# Mutating a minibinder against a Cucumis protease inhibitor

The binder covered a surface of the Cucumis protease inhibitor protein where an exposed, largely nonpolar loop runs between two helical segments, with charged side chains around the rim.

Target sequence: MAEESAQRKTRWPELVFVNFCTAARIIEKENPDVKAIKILVDSPRIQNFDISRVWVDCNIEERVVKVPSVG

Starting binder, 91 residues: SIFKEILKQIVINIYEVLAKDFSKKLAKKVMKKISIYLAKEGKKLLQLFKMAKEMGASVKSILKTGVNLLGDNIGFPEELVDKTTEKIENQ

The predicted pose of the binder on its target:
């Protein structure tokens, strides 16, 4: 079935300092085409652009520390 | 403040869904738990909303985040969270 022209959300500034589990559920509910991937802030990661990926930079307490965005 | 108004709107939207679609027993239980939680954590929640606004979040996004946070911290039925966030999205 052809995709409708609906726009997908690509940024979640409202989630900074939210715990990872809550943030990931909101991200994947609001954009069903992405996977929210927990990653420690400032750690190395693959540098390609991926429209189906949202890096969720977290601190050691698993709280979001940067605005999550698609890429 | 605008953030107290945001918090009030979150609670109002939860209450309206509870009153429409859920039993009176559950509605009383949830509203009591919200009251207890906000007495303890309300100030921290207002600071979170302020930071979200400073980071460029829309009021609608902050409202939906607030419903999810209350649901996770109090243990709402997922149906309540889903219906309330859908209600906010359609405003």
């Amino acid at each position: 079935m052809a995709e409708e022209s609906a726009q997908r959300k690509t940024r979640w500034p409202e989630l900074v300092f939210v715990n990872f589990c809550t943030a990931a559920r909101i991200i994947e509910k609001e954009n069903p085409d992405v996977k929210a991937i927990k990653i420690l802030v400032d750690s190395p990661r693959i540098q390609n652009f991926d429209i189906s990926r949202v890096w969720v930079d977290c601190n050691i307490e698993e709280r979001v520390v940067k605005v999550p965005s698609v890429g | 403040s605008i953030f107290k108004e945001i918090l009030k709107q979150i609670v109002i939207n939860i209450y309206e869904v509870l009153a429409k679609d859920f039993s009176k027993k559950l509605a009383k239980k949830v509203m009591k738990k919200i009251s207890i939680y906000l007495a303890k954590e309300g100030k921290k929640l207002l600071q979170l909303f302020k930071m979200a606004k400073e980071m460029g979040a829309s009021v609608k996004s902050i409202l939906k985040t607030g419903v999810n946070l209350l649901g996770d911290n109090i243990g709402f039925p997922e149906e309540l969270v889903d219906k309330t966030t859908e209600k906010i999205e359609n405003q």

Nothing here was measured; every structure and every effect on binding is a prediction.

In the starting model, binder helix 2 and the following loop lay across target P13, E14 and the nonpolar stretch V16, F17 and V18. Binder helices 3 and 4 reached the target helix carrying T22, R25, I26 and K29. Each design was compared with its parent, the best design up to that point.

## N13S/L48E

Predicted binding was weaker with N13S/L48E. In the parent, binder L48 rested against target F17 and V18, while N13, on helix 1, made no lasting contact. The mutant could not be placed reliably on the target. A carboxylate facing two nonpolar side chains was the likelier cause, although the pair did not separate the two effects.

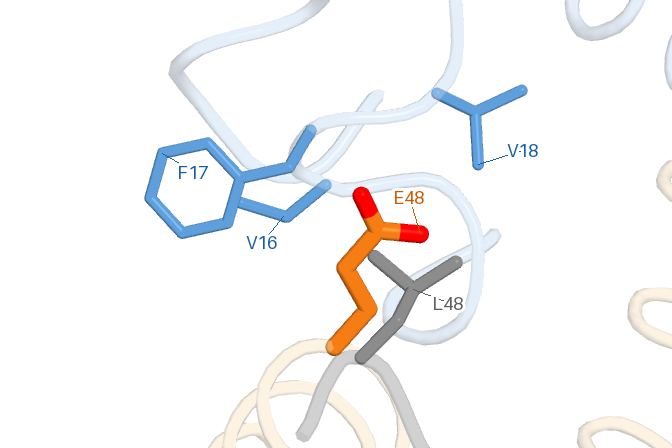
L48E beside target V16, F17 and V18, with the old side chain in gray, the new one in orange and target residues in blue. These views use one predicted model apiece and draw its polar contacts as dashes; a bond that most other predictions lack is treated as absent in the text.

## S61V/T85K

S61V/T85K was predicted to be tolerated, with no clear change, and the parent was kept. On binder helix 3, valine gave up the serine's hydrogen bond to target K9 and touched P13 as well as E14. On helix 4, T85 had only grazed target K29, whereas lysine formed a salt bridge with E30. The binder sat differently, and the new contacts brought no net benefit.

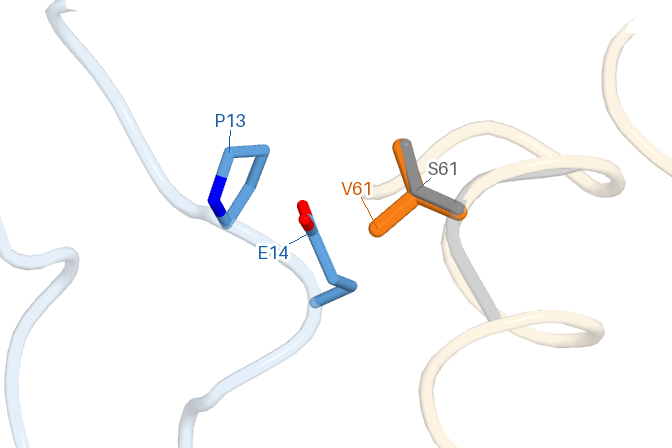
S61V with target P13 and E14, the old binder superimposed on the new pose.

## A52L

A52L lowered predicted affinity. The alanine, on binder helix 2, had packed against target E14, and with leucine no dependable binding arrangement emerged. The helix probably approached too closely here to accommodate a larger side chain.

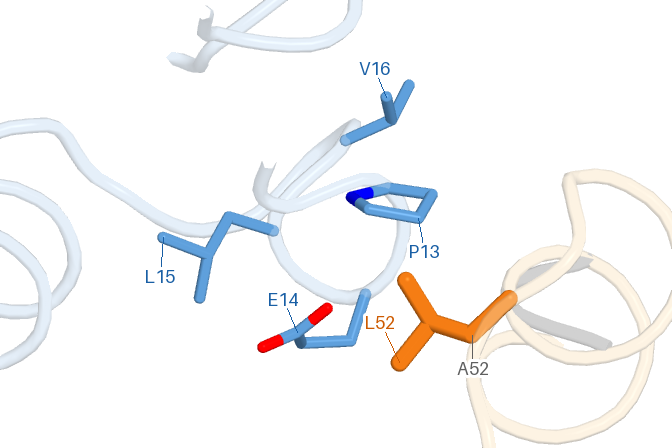
A52L overlaid on the parent's pose, near target P13, E14, L15 and V16.

## L48E

On its own, L48E was predicted to be damaging. Replacing the leucine that covered target F17 and V18 was enough to leave the binder's placement uncertain, without N13S. In this parent, glutamate apparently could not make up for the lost nonpolar packing.

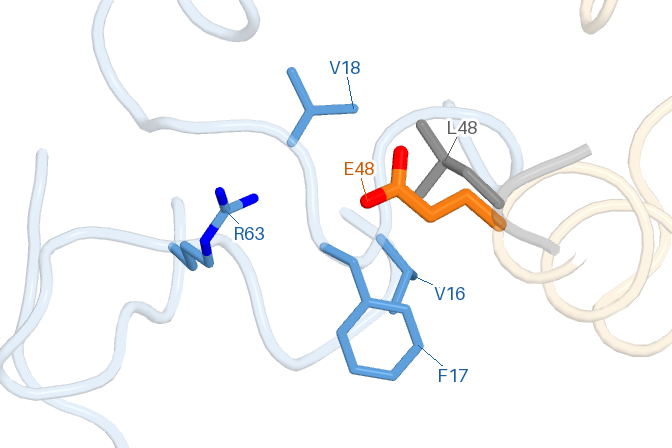
L48E with target V16, F17, V18 and R63.

## T65Y/N68D

The helix 3 pair T65Y/N68D gave a predicted loss. Binder T65 had lightly brushed target E14, L15, V18 and I26, while N68 hydrogen-bonded to R25 and leaned on I26. The mutant had no well-defined complex. Tyrosine may have crowded the site, or aspartate may have been poorly solvated beside I26.

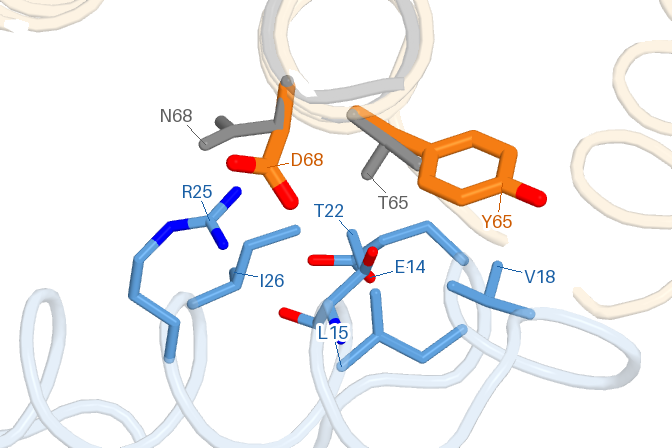
T65Y/N68D in the parent's pose, with target E14, L15, V18, T22, R25 and I26.

## A57I/N68F

Predicted binding was much stronger with A57I/N68F, which became the parent. In the binder loop, A57 had touched target P13 and E14; isoleucine reached P13, V16 and V67. Phenylalanine at binder position 68 gave up the hydrogen bond to target R25 and spread across E14, L15, V18 and I26.

The binder shifted, bringing its S61 against target P13 and its K64 against E14 and near the like-charged K9. Binder A52 left E14, and the salt bridges from binder K64 and D72 to target E30 and R25, respectively, broke. Burying more nonpolar surface plausibly outweighed these losses, though neither mutation can take sole credit.

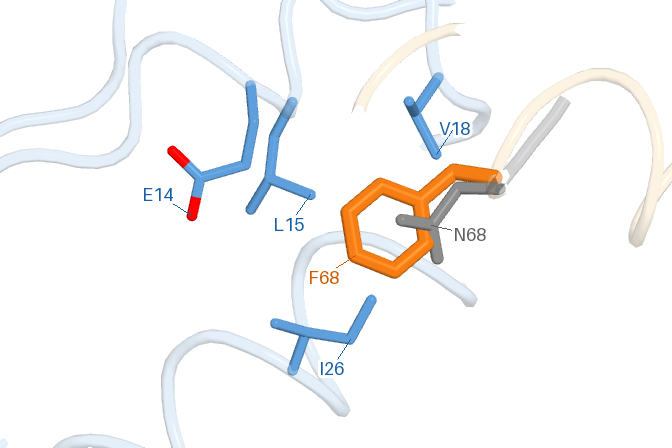
N68F among target E14, L15, V18 and I26, the old binder superimposed on the new pose.

## I57Y/D72H

I57Y/D72H was predicted to destabilize the complex severely. Binder I57 had fitted against target P13, V16 and V67, and D72, on helix 3, had hydrogen-bonded to N19 and T22. No trustworthy arrangement remained to inspect. Tyrosine may have been too bulky, and histidine may have failed to replace the carboxylate as a hydrogen-bond acceptor.

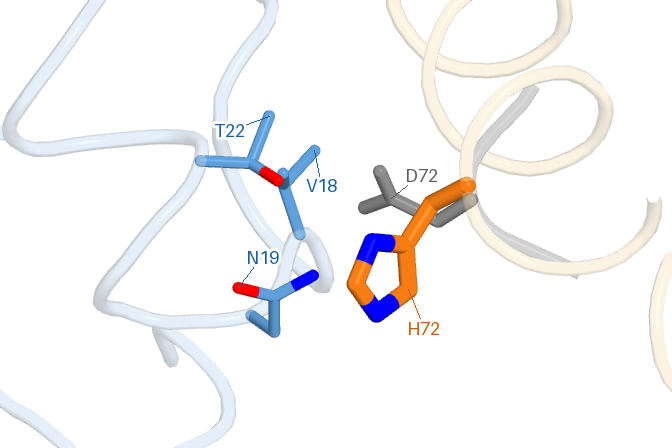
D72H overlaid on the parent's pose, beside target V18, N19 and T22.

## L48H/M55E

A large predicted loss followed L48H/M55E. These helix 2 residues had covered the target loop, L48 on F17 and M55 on V16, and the mutant lacked a convincing placement. Making both more polar probably left that nonpolar surface poorly matched.

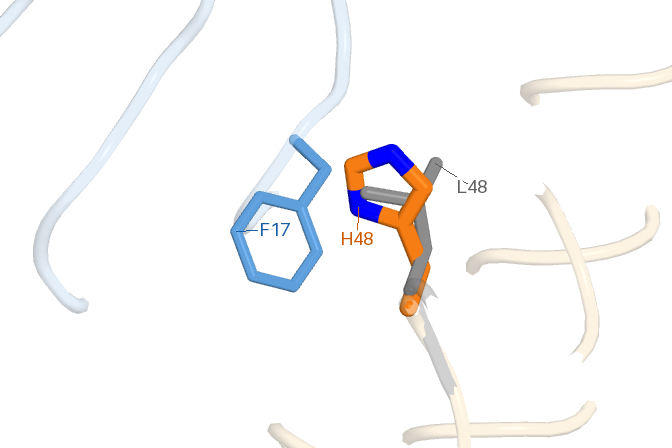
L48H in the parent's pose, next to target F17.

## I57V/E78Q

Predicted affinity was far lower for I57V/E78Q. Valine shortened the binder side chain that had reached target P13, V16 and V67, while glutamine removed the charge behind a salt bridge from helix 4 to target R25. Both changes were chemically modest, yet the binder's position became uncertain. Either or both could have been responsible.

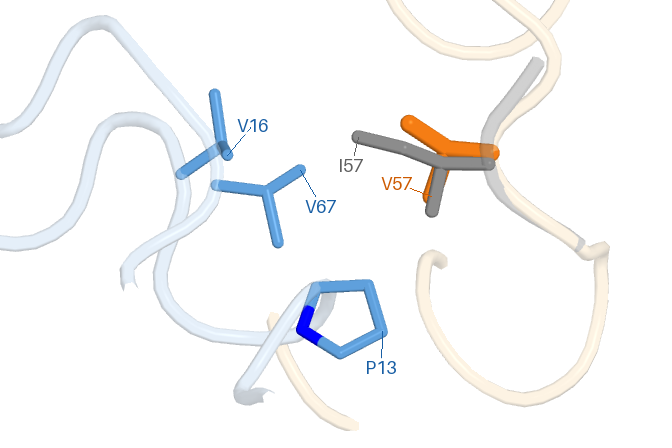
I57V overlaid on the parent's pose, with target P13, V16 and V67.

## L48E/E78N

L48E/E78N was predicted to be advantageous and was carried forward. Where binder L48 had packed against target F17, glutamate formed a salt bridge with R63. Binder N78 lay against target R25 without the former charge pair, and binder D82 switched its salt bridge from K29 to R25. Binder K64 also paired with target E14 and binder L69 met V18, while S61 lost contact with target P13.

The same L48E had been damaging in the starting design. Perhaps I57 and F68 now anchored the binder well enough for position 48 to serve as a charged rim contact, although the accompanying E78N may also have made the difference.

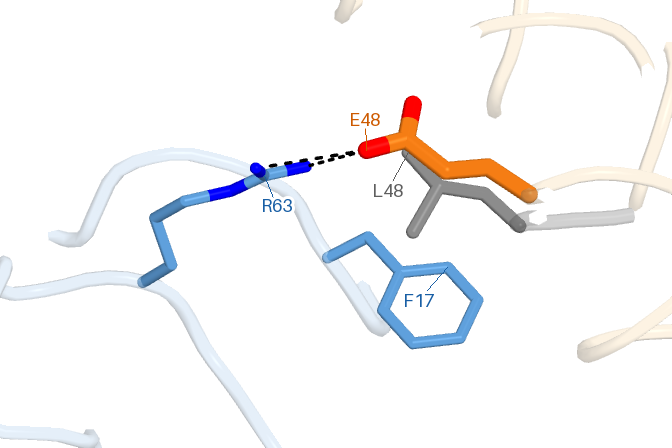
L48E with target F17 and R63.

## T65K/F68K

T65K/F68K made predicted binding much weaker. Binder T65 had hydrogen-bonded to the backbone of target E14, beside the F68 ring on E14, L15, V18 and I26. With two lysines, no reliable complex was found. They presumably sacrificed both interactions and brought charge onto a mostly nonpolar patch.

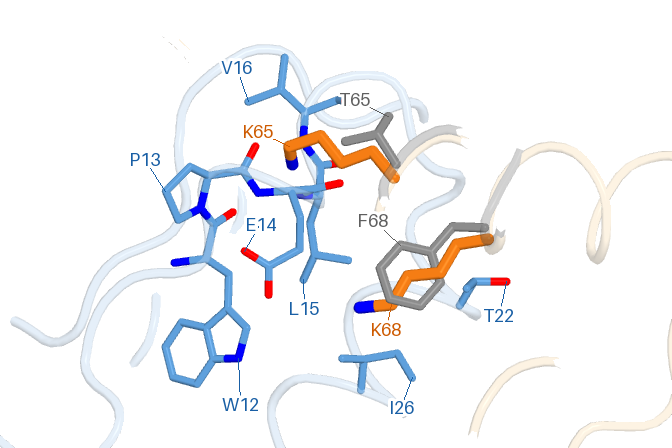
T65K/F68K in the parent's pose, with target residues including E14, L15 and I26.

## I12K

I12K produced a predicted gain and joined the parent. Neither isoleucine nor lysine at this helix 1 position touched the target consistently, so the contacts do not explain the result. An effect on the binder's own fold or overall charge is possible.

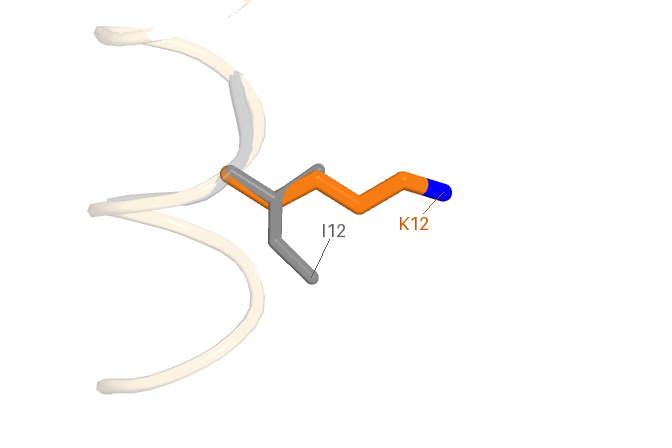
I12K, with no target residue near enough to be drawn.

## I36K/N78D

Predicted affinity was essentially unchanged by I36K/N78D, which was not retained. Binder position 36, on helix 2, had no persistent target contact in either form. Aspartate at 78 kept the packing against target R25 and added a salt bridge. That may have been worth little because binder D82 already paired with R25, or I36K may have offset it.

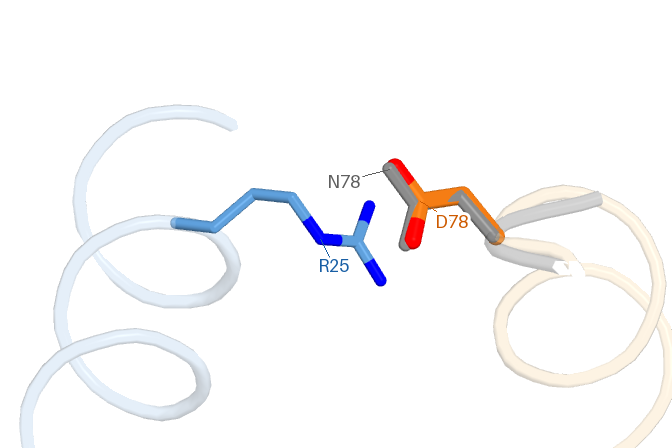
N78D beside target R25.

## I57L/F68N

I57L/F68N was predicted to be highly damaging. Leucine in the binder loop kept target P13 but lost V16. Asparagine at 68 touched target V18 and hydrogen-bonded to the E14 backbone, but no longer reached L15 or I26. Binder T65 replaced S61 in packing against E14, and binder N78 gained a hydrogen bond to R25. The added polar contacts apparently could not repay the lost nonpolar coverage.

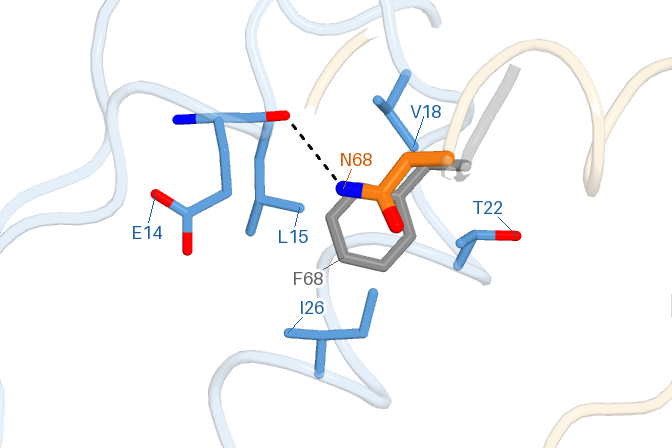
F68N from the double mutant, with target E14, L15, V18, T22 and I26.

## F68N

F68N alone also gave much weaker predicted binding. The asparagine again bonded to the target E14 backbone and touched V18, abandoning L15 and I26, and binder T65 again took over from S61 against E14. This mutation was therefore sufficient for a large loss, probably through removal of the broad ring. The separate effect of I57L remained unknown.

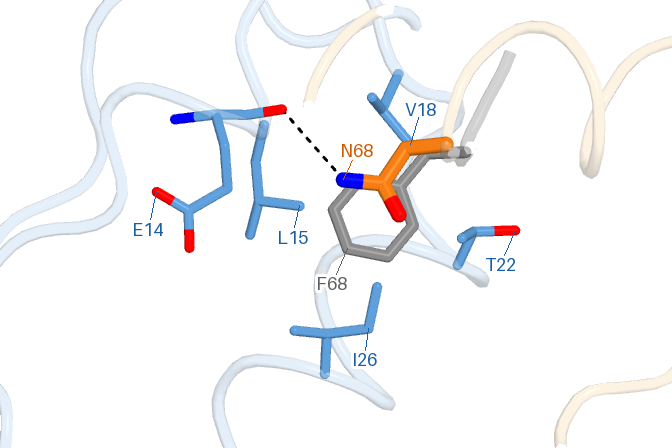
F68N with target E14, L15, V18, T22 and I26.

## F68M/V81E

With F68M/V81E, predicted affinity fell sharply. Binder F68 had spanned the patch from target L15 to I26, while V81, on helix 4, only skimmed R25. The mutant could not be positioned with confidence. Flexible methionine may be a poor substitute for a flat ring, consistent with the other replacements of F68, but V81E could have contributed.

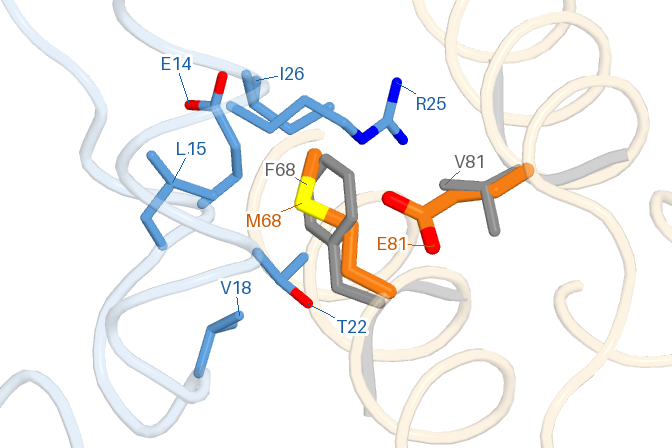
F68M/V81E overlaid on the parent's pose, with target E14, L15, V18, T22, R25 and I26.

## I12K/L48E/A57I/N68F/E78N

The best design overall carried these five mutations. Its predicted binding was far stronger than that of the starting binder, and its interface was modelled with confidence.

Final sequence: SIFKEILKQIVKNIYEVLAKDFSKKLAKKVMKKISIYLAKEGKKLLQEFKMAKEMGISVKSILKTGVFLLGDNIGFPNELVDKTTEKIENQ

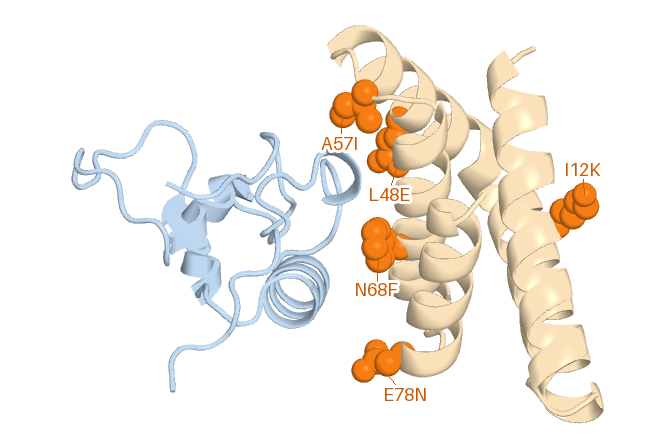
The whole final complex, with the target pale blue, the binder pale orange and the side chains changed from the start as orange spheres.

## What this target wants from a binder

The predictions favor nonpolar coverage of the centre of the site. The best-supported requirement is a broad side chain such as phenylalanine at binder position 68, across target L15, V18 and I26. Isoleucine at 57 appears to suit target P13 and V16, though it was only ever changed alongside another residue. Binder M51, M55 and L69 complete the cover over target V16, F17 and V18.

Around that centre, the favored model uses polar partners: binder T65 for the target E14 backbone, D72 for N19 and T22, and E48, K64 and D82 for salt bridges to R63, E14 and R25, respectively. Glutamate at 48 depended on context, appearing in a gain only with I57, F68 and N78 present.

The predictions argue against polar replacements for F68, against extra bulk at 52 in the starting pose and, less directly, against large side chains at 65 or tyrosine at 57. They give little reason to trade central packing for an extra hydrogen bond or salt bridge.